# Minibinder design against a transposase IS200-like protein

The target is a transposase IS200-like domain-containing protein from the Bacteroidota/Chlorobiota group.

Target sequence: MPHSYNKIWIHAIWATKARIPLVHQNIEQNVYQFISNQLREQGCPVRIINGMPDHIHCLFLLNPQKSIAEVIKQIKGSSSHFINQNNLIPEKFAWQTGYAAYSVSESGIEKVFQYIKCQKMHHRKKSFQEEYDAFIKLYGLNEH

Starting minibinder: MLTKEQIERIKTVEIKVYNKDGELSASIPGESIEGEEASVFIVFKDFKELAEIAEDFLKELLK

Predicted starting complex, target first:
């Protein structure tokens, strides 16, 4: 019997509101695990999540029956609720509006995995904005 | 592979492994050079893969 086959990897990036560094070591694994569980429940298995206190990188397999916008909206909404409801930080937590999402070819998965794995190194001398701008330039998304 | 100097810098590494309905995942701790610690969350297929990923992650942080 023939089967339809669809394999679309997404590298998604989003930040805390105003890039306030709120996702510190003491909560980050709880937050990453919650996000991974939420993505899994949407049929979007995670490969890796990493980041800094002010932003997240996530590599996941997109459920072919869902849009990227639906998936990211759900995980941002549910994870911000999780953080606030469980008082993981003393401040009121919110994500910044918006996200970046890029498809990743099968041959590119390992490179993206390594990039996400080494986030601490990448941000030793680069801000989130500089990283975002570099991705825009790399993928030819200039608006000039 | 970690060098002897890198191994001597490691005091304690705690890797938390989770099993959610047969899906294996782990939190691998890191050390921040700038005073912030970061960890990575991965999904892995077997413990050999976990060990390879963890070693590579720690090697990068201990440069």
């Amino acid at each position: 019997m023939p089967h339809s086959y669809n394999k679309i990897w997404i590298h998604a990036i989003w930040a805390t509101k105003a890039r306030i560094p709120l996702v510190h070591q003491n909560i980050e694994q709880n937050v990453y695990q919650f996000i991974s569980n939420q993505l899994r429940e949407q049929g979007c298995p995670v490969r890796i999540i990493n980041g800094m206190p002010d932003h997240i990188h996530c590599l996941f397999l997109l459920n072919p029956q869902k849009s990227i916008a639906e998936v990211i909206k759900q995980i941002k909404g549910s994870s911000s609720h999780f953080i606030n409801q469980n008082n993981l930080i003393p401040e009121k937590f919110a994500w910044q509006t918006g996200y970046a999402a890029y498809s990743v070819s099968e041959s590119g998965i390992e490179k993206v995995f390594q990039y996400i794995k080494c986030q601490k190194m990448h941000h030793r001398k680069k801000s989130f904005q500089e990283e975002y701008d570099a991705f825009i330039k790399l993928y030819g998304l200039n608006e000039h | 592979m970690l060098t002897k100097e890198q191994i001597e810098r490691i005091k304690t590494v705690e890797i938390k492994v989770y099993n959610k309905d047969g899906e294996l995942s782990a939190s691998i701790p890191g050390e921040s050079i700038e005073g912030e610690e970061a960890s990575v969350f991965i999904v892995f297929k077997d413990f050999k893969e976990l060990a390879e990923i963890a070693e590579d992650f720690l090697k990068e942080l201990l440069k």

All structures and binding effects here are computed, and only experiments could confirm them.

## 1. E60→V

We begin in the binder's second helix, where E60 rests against target C118. Valine here is predicted to diminish binding. No reliable bound arrangement emerges; perhaps a short, branched side chain lacks glutamate's reach and suits a helix less well.

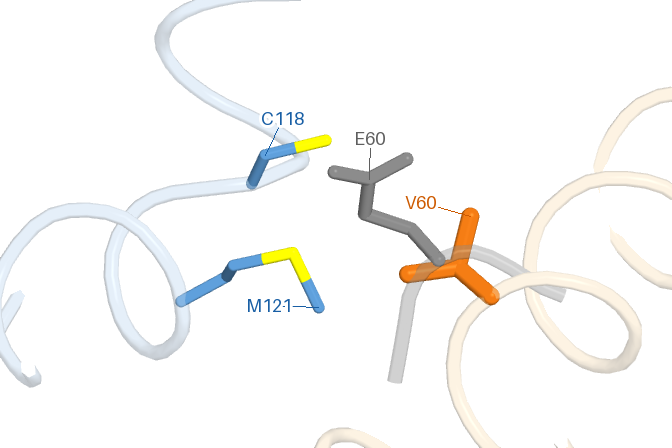
E60→V near target C118 and M121, with old side chains gray, new ones orange and target residues blue. Here and below, any dashes link polar atoms that lie close in one sampled model; the description keeps to bonds found in a majority of the models.

## 2. V43→F + E60→G

Binder V43, in the third strand, touches target V46 and pairs its backbone with R47, while E60 meets C118. Predicted affinity is lower, and the binder's placement is uncertain. The ring may crowd the paired strands, or glycine may loosen the helix.

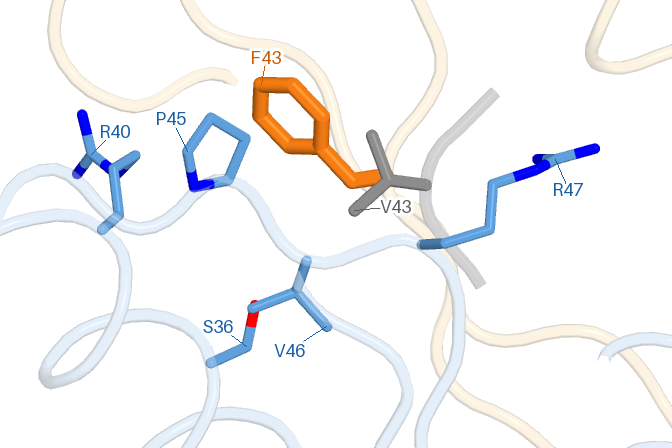
V43→F beside target V46 and R47.

## 3. Y18→N + E37→K + I42→V

In the binder's strands, Y18 lies against target Q33, E37 against Q25, and I42 against I48 and F113. The modelled interface improves, and this mutant becomes the running best.

N18 now hydrogen-bonds to Q33, while K37 and V42 keep their predecessors' partners. Binder S39 gains a backbone hydrogen bond to target K120, though S27 and S39 lose theirs to Q29. Pairing amide with amide may help, but the three replacements share the credit.

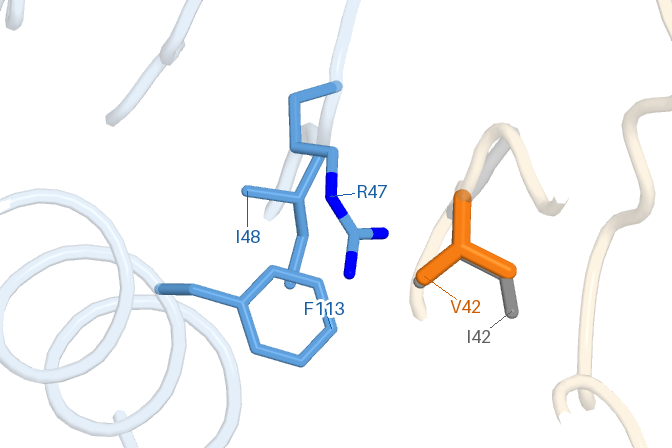
I42→V with target R47, I48 and F113.

## 4. Q6→E + K37→P + L61→F

Binder Q6, in the first helix, has no lasting target contact. K37 touches target Q25, and L61's backbone hydrogen-bonds to R124. This mutant is predicted to bind worse. F61 leans on K120 instead, P37 only grazes Q25, and binder S39 loses packing against E28 and Q29. Proline may distort the strand.

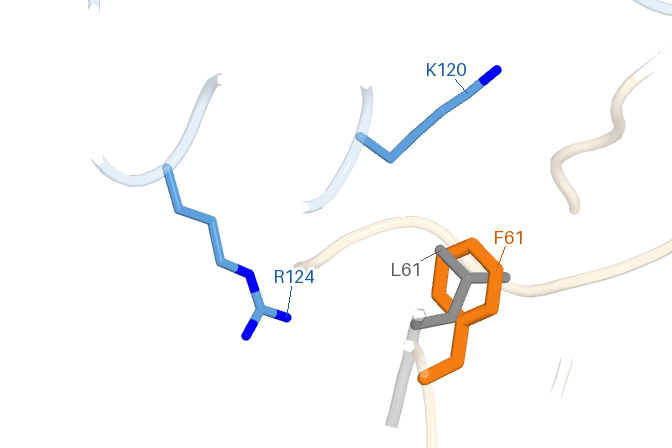
L61→F near target K120 and R124.

## 5. S39→T + E49→K + L61→F

Binder S39 hydrogen-bonds to target E28 and K120, E49 forms a salt bridge with R47, and L61's backbone bonds to R124. The modelled interface deteriorates sharply, leaving no dependable placement. Lysine facing R47 would turn attraction into repulsion, though the other replacements may contribute.

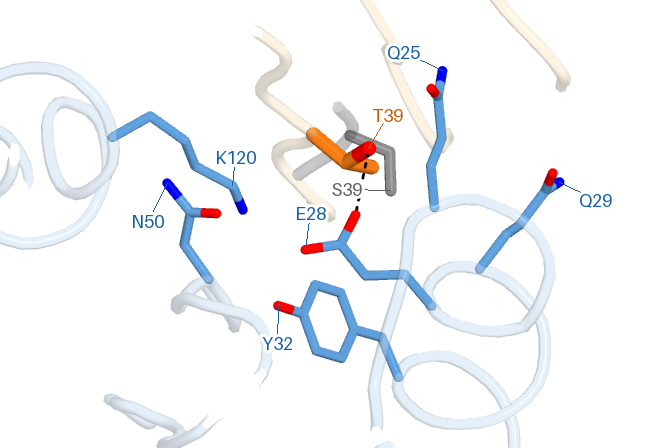
S39→T among target E28, Q29 and K120.

## 6. F41→V + I53→V

Now consider binder F41, which sits against target Y32, Q33, S36, V46 and I49 and pairs its backbone with I49. Helical I53 meets target F113. Shrinking both is predicted to weaken binding greatly. The complex is poorly defined, plausibly because valines leave these surfaces uncovered.

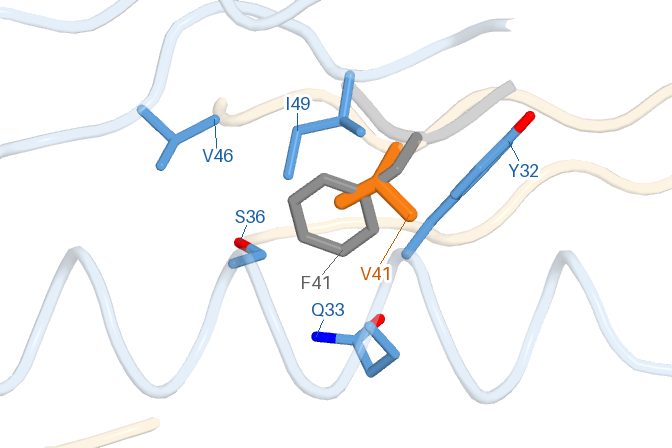
F41→V beside target Y32, Q33, S36, V46 and I49.

## 7. F41→V + V43→I + E60→F

This mutant alters both binder residues that pair with target I49 and R47, plus the contact with C118. Predicted affinity is much lower, with no trustworthy arrangement to inspect. Extra bulk elsewhere apparently cannot make up for the missing ring at 41, and may itself do harm.

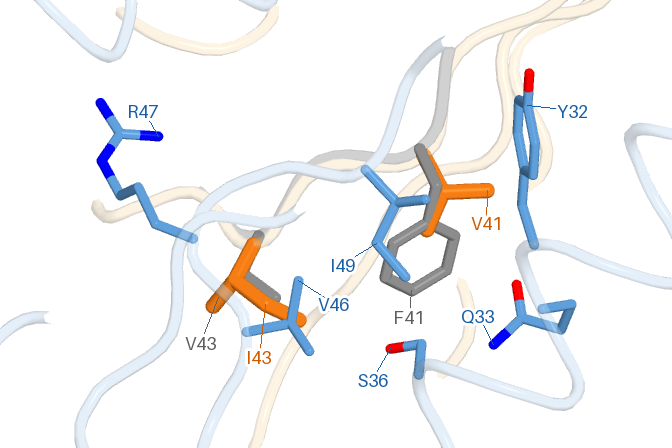
F41→V + V43→I near target Y32, V46, R47 and I49.

## 8. I33→V

Binder I33, in a loop, just brushes target R124. Removing one carbon is predicted to diminish binding. V33 makes no steady contact, and binder F57 leaves target K117, although other contacts appear at Q29 and M121. The loop may help position the binder, but the contacts offer no clear explanation.

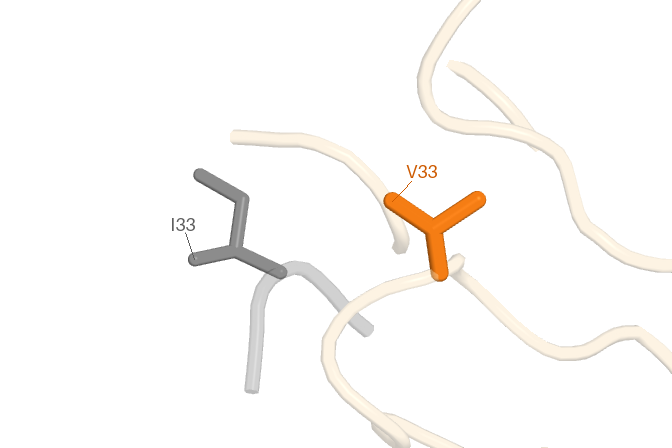
I33→V, with the old binder superimposed on the new pose and no target residue near enough to draw.

## 9. N18→D + E23→R + E60→K

Binder N18 hydrogen-bonds to target Q33, E23 forms a salt bridge with R40, and E60 touches C118. The modelled interface deteriorates.

D18 turns to form a salt bridge with R40, R23 lies against P45, and K60 meets C118 and M121. But R40 loses its bridges to binder positions 21 and 23 and has binder K20's positive charge close by. That poorer charge balance may explain the result.

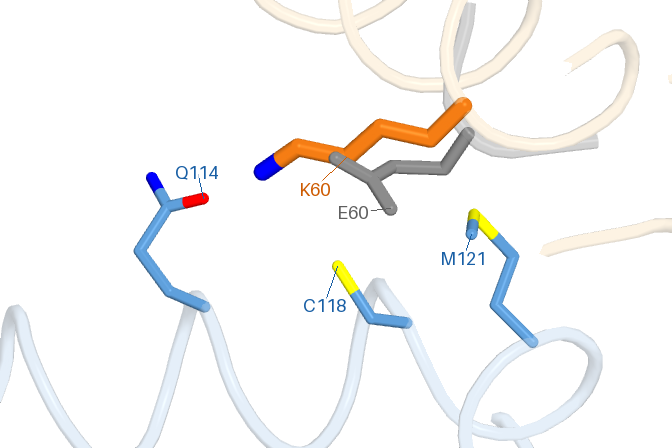
E60→K with target Q114, C118 and M121.

## 10. F57→Y

In the second helix, binder F57 rests against target K117. With a hydroxyl added, the design is predicted to bind worse. Y57 only skims N50, K117 and K120, suggesting that the polar tip keeps the ring from settling. A new salt bridge from binder E36 to target R124 does not compensate.

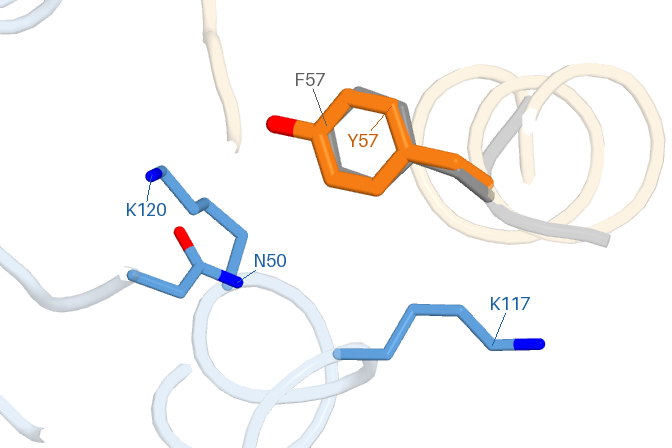
F57→Y near target N50, K117 and K120.

## 11. E34→D + K37→Y + L61→F

Target R124 forms a salt bridge with binder loop residue E34 and a hydrogen bond with L61's backbone, while Q25 touches binder K37. These replacements are predicted to diminish binding substantially. The placement becomes unreliable; aspartate may fall short of R124, or the rings may fit poorly.

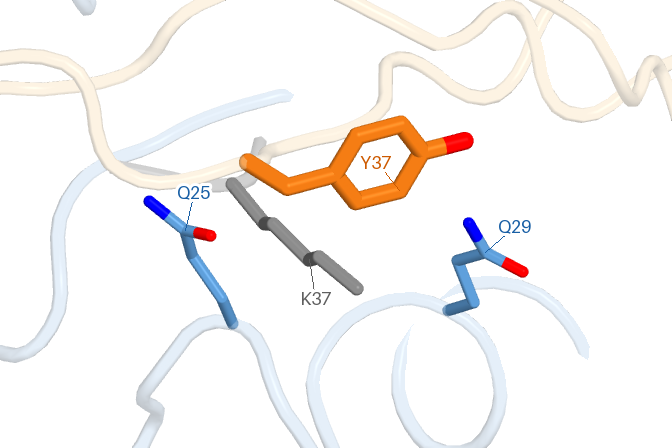
K37→Y beside target Q25 and Q29.

## 12. E23→L + E34→D + F41→G

Binder E23 and E34 form salt bridges with target R40 and R124, and F41 covers the patch around Y32. Predicted affinity falls steeply, and no convincing complex forms. Glycine would empty that patch, and leucine offers R40 no charge, so either could be responsible.

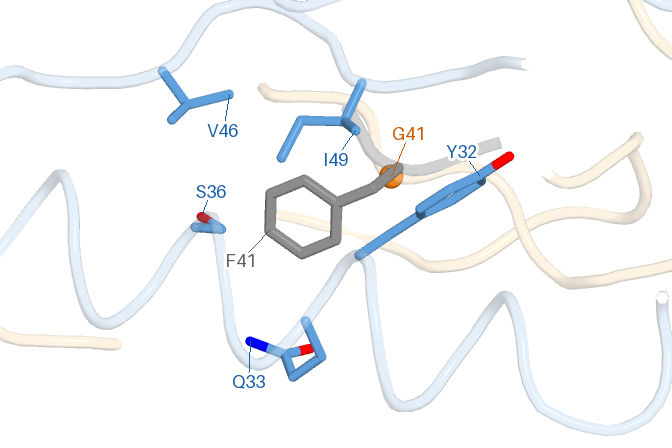
F41→G near target Y32, S36 and I49, with the mutant superimposed on the earlier design's pose.

## 13. E49→Q + K63→Y

Binder E49 pairs its charge with target R47, and the backbone of terminal K63 hydrogen-bonds to R124. The mutant is predicted to bind far worse, without a well-defined position. Glutamine keeps glutamate's shape but not its charge, which points to the salt bridge, although tyrosine may also matter.

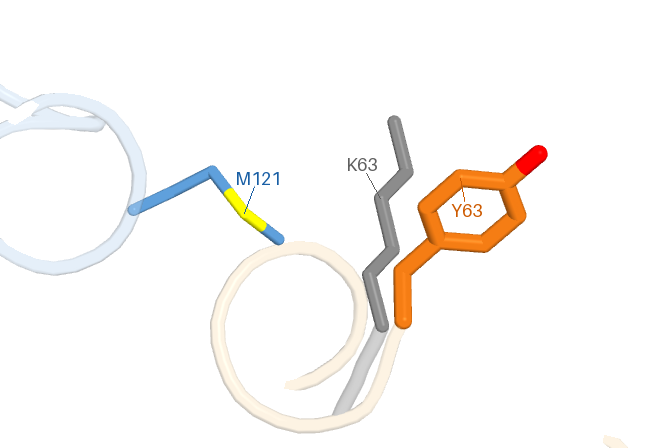
K63→Y near target M121.

## 14. K20→V

Binder K20, in the first strand, lies along target R40 and hydrogen-bonds to it through the backbone. Valine is predicted to weaken binding. It still touches R40, but that hydrogen bond and binder D21's salt bridge disappear. Branching may shift the neighbouring turn, outweighing the removal of a like charge.

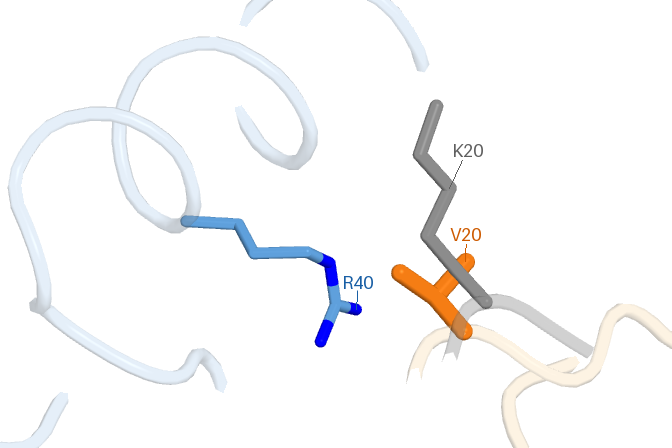
K20→V beside target R40.

## 15. K20→R + E23→D + F41→P

Binder K20 and E23 both engage target R40, while F41 pairs with I49. The modelled interface deteriorates severely, and the bound geometry is unresolved. Proline lacks both the aromatic ring and the backbone NH used in strand pairing, making it the likeliest cause among the three.

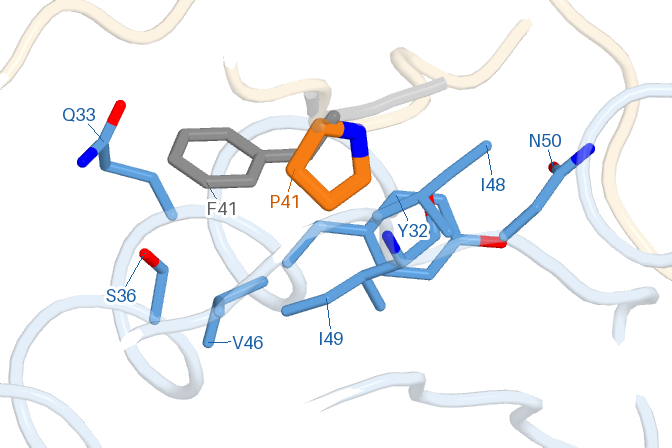
F41→P near target Y32, I48 and I49, with the mutant superimposed on the earlier design's pose.

## 16. Q6→E + G30→A

Neither binder Q6 nor G30, in the second strand, touches the target consistently. The pair is predicted to boost binding greatly, and we carry both forward in the running best.

The new residues make no lasting contact either. Elsewhere, binder S25 gains a hydrogen bond to target Q33 and D21's backbone gains one to R40, while K37 leaves Q25. Alanine may steady the fold by restricting the backbone, but neither replacement appears alone, and the contacts do not explain so large a gain.

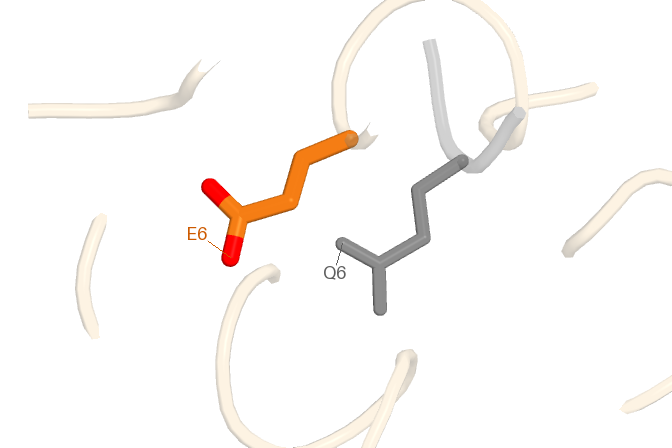
Q6→E, with no target residue near enough to draw.

## 17. P29→I

Binder P29, also in the second strand, has no persistent partner on the target. With isoleucine, predicted affinity is higher, so this becomes the running best. I29 nestles against target Q29, which loses a hydrogen bond to binder S39. Isoleucine probably suits the strand better while covering the nonpolar part of that glutamine.

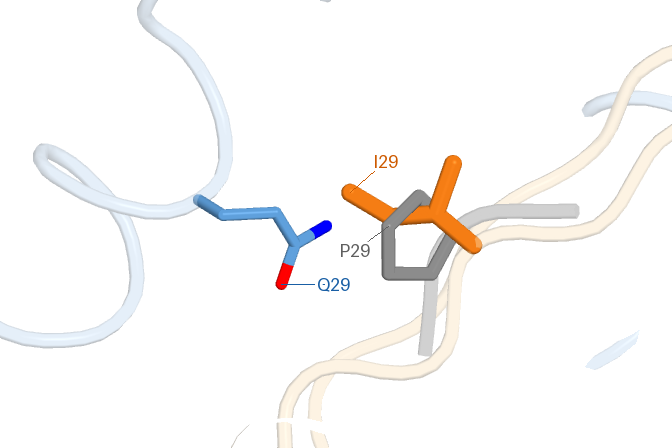
Binder P29→I beside target Q29.

## 18. S39→Y + V40→N + K63→E

Binder S39 hydrogen-bonds to target E28, K120 and N50. V40 sits against I48, N50 and K117, and K63 grazes R124. This combination is predicted to weaken binding drastically, and no credible complex remains. Tyrosine may overfill serine's site, while asparagine would put a polar group against I48.

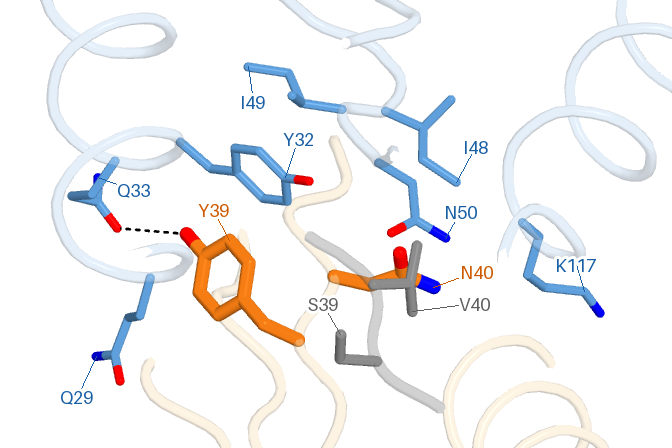
S39→Y + V40→N near target Q29, I48, N50 and K117.

## What this target wants

Mutant 17 is the overall best, carrying Q6→E + Y18→N + P29→I + G30→A + E37→K + I42→V. It is predicted to bind far better than the starting design, with a confidently modelled interface.

Final minibinder: MLTKEEIERIKTVEIKVNNKDGELSASIIAESIEGEKASVFVVFKDFKELAEIAEDFLKELLK

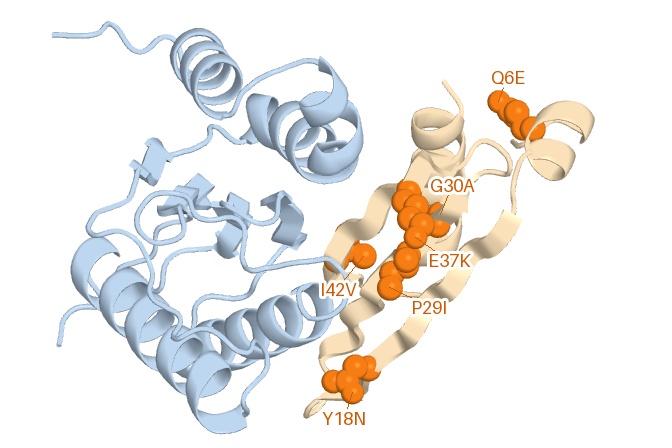
The final complex, with the target pale blue, the binder pale orange and side chains that differ from the start as orange spheres.

The predictions favor a binder strand that pairs, through positions 41 and 43, with target I49 and R47. Along it, they favor a small hydrogen-bonding residue at 39, compact hydrophobic residues at 40, 42 and 43, and phenylalanine at 41 against the patch around target Y32. These preferences come from contacts and combined replacements, so individual contributions remain uncertain.

Around that strand, the favored design places acids D21 and E23 by target R40, E49 by R47, E36 by R124 and D56 by K117. Its second helix sets I53 against target F113, F57 against K117 and M121, and E60 against C118. Binder N18 and S25 meet target Q33, and isoleucine at 29 covers Q29. E6 and A30 are favored together despite making no steady contact.

The predictions argue against proline or glycine in the pairing strand, losing the ring at 41, and removing the acids that face target arginines. Even single replacements, namely valine at binder position 20, 33 or 60 and tyrosine at 57, are expected to weaken binding.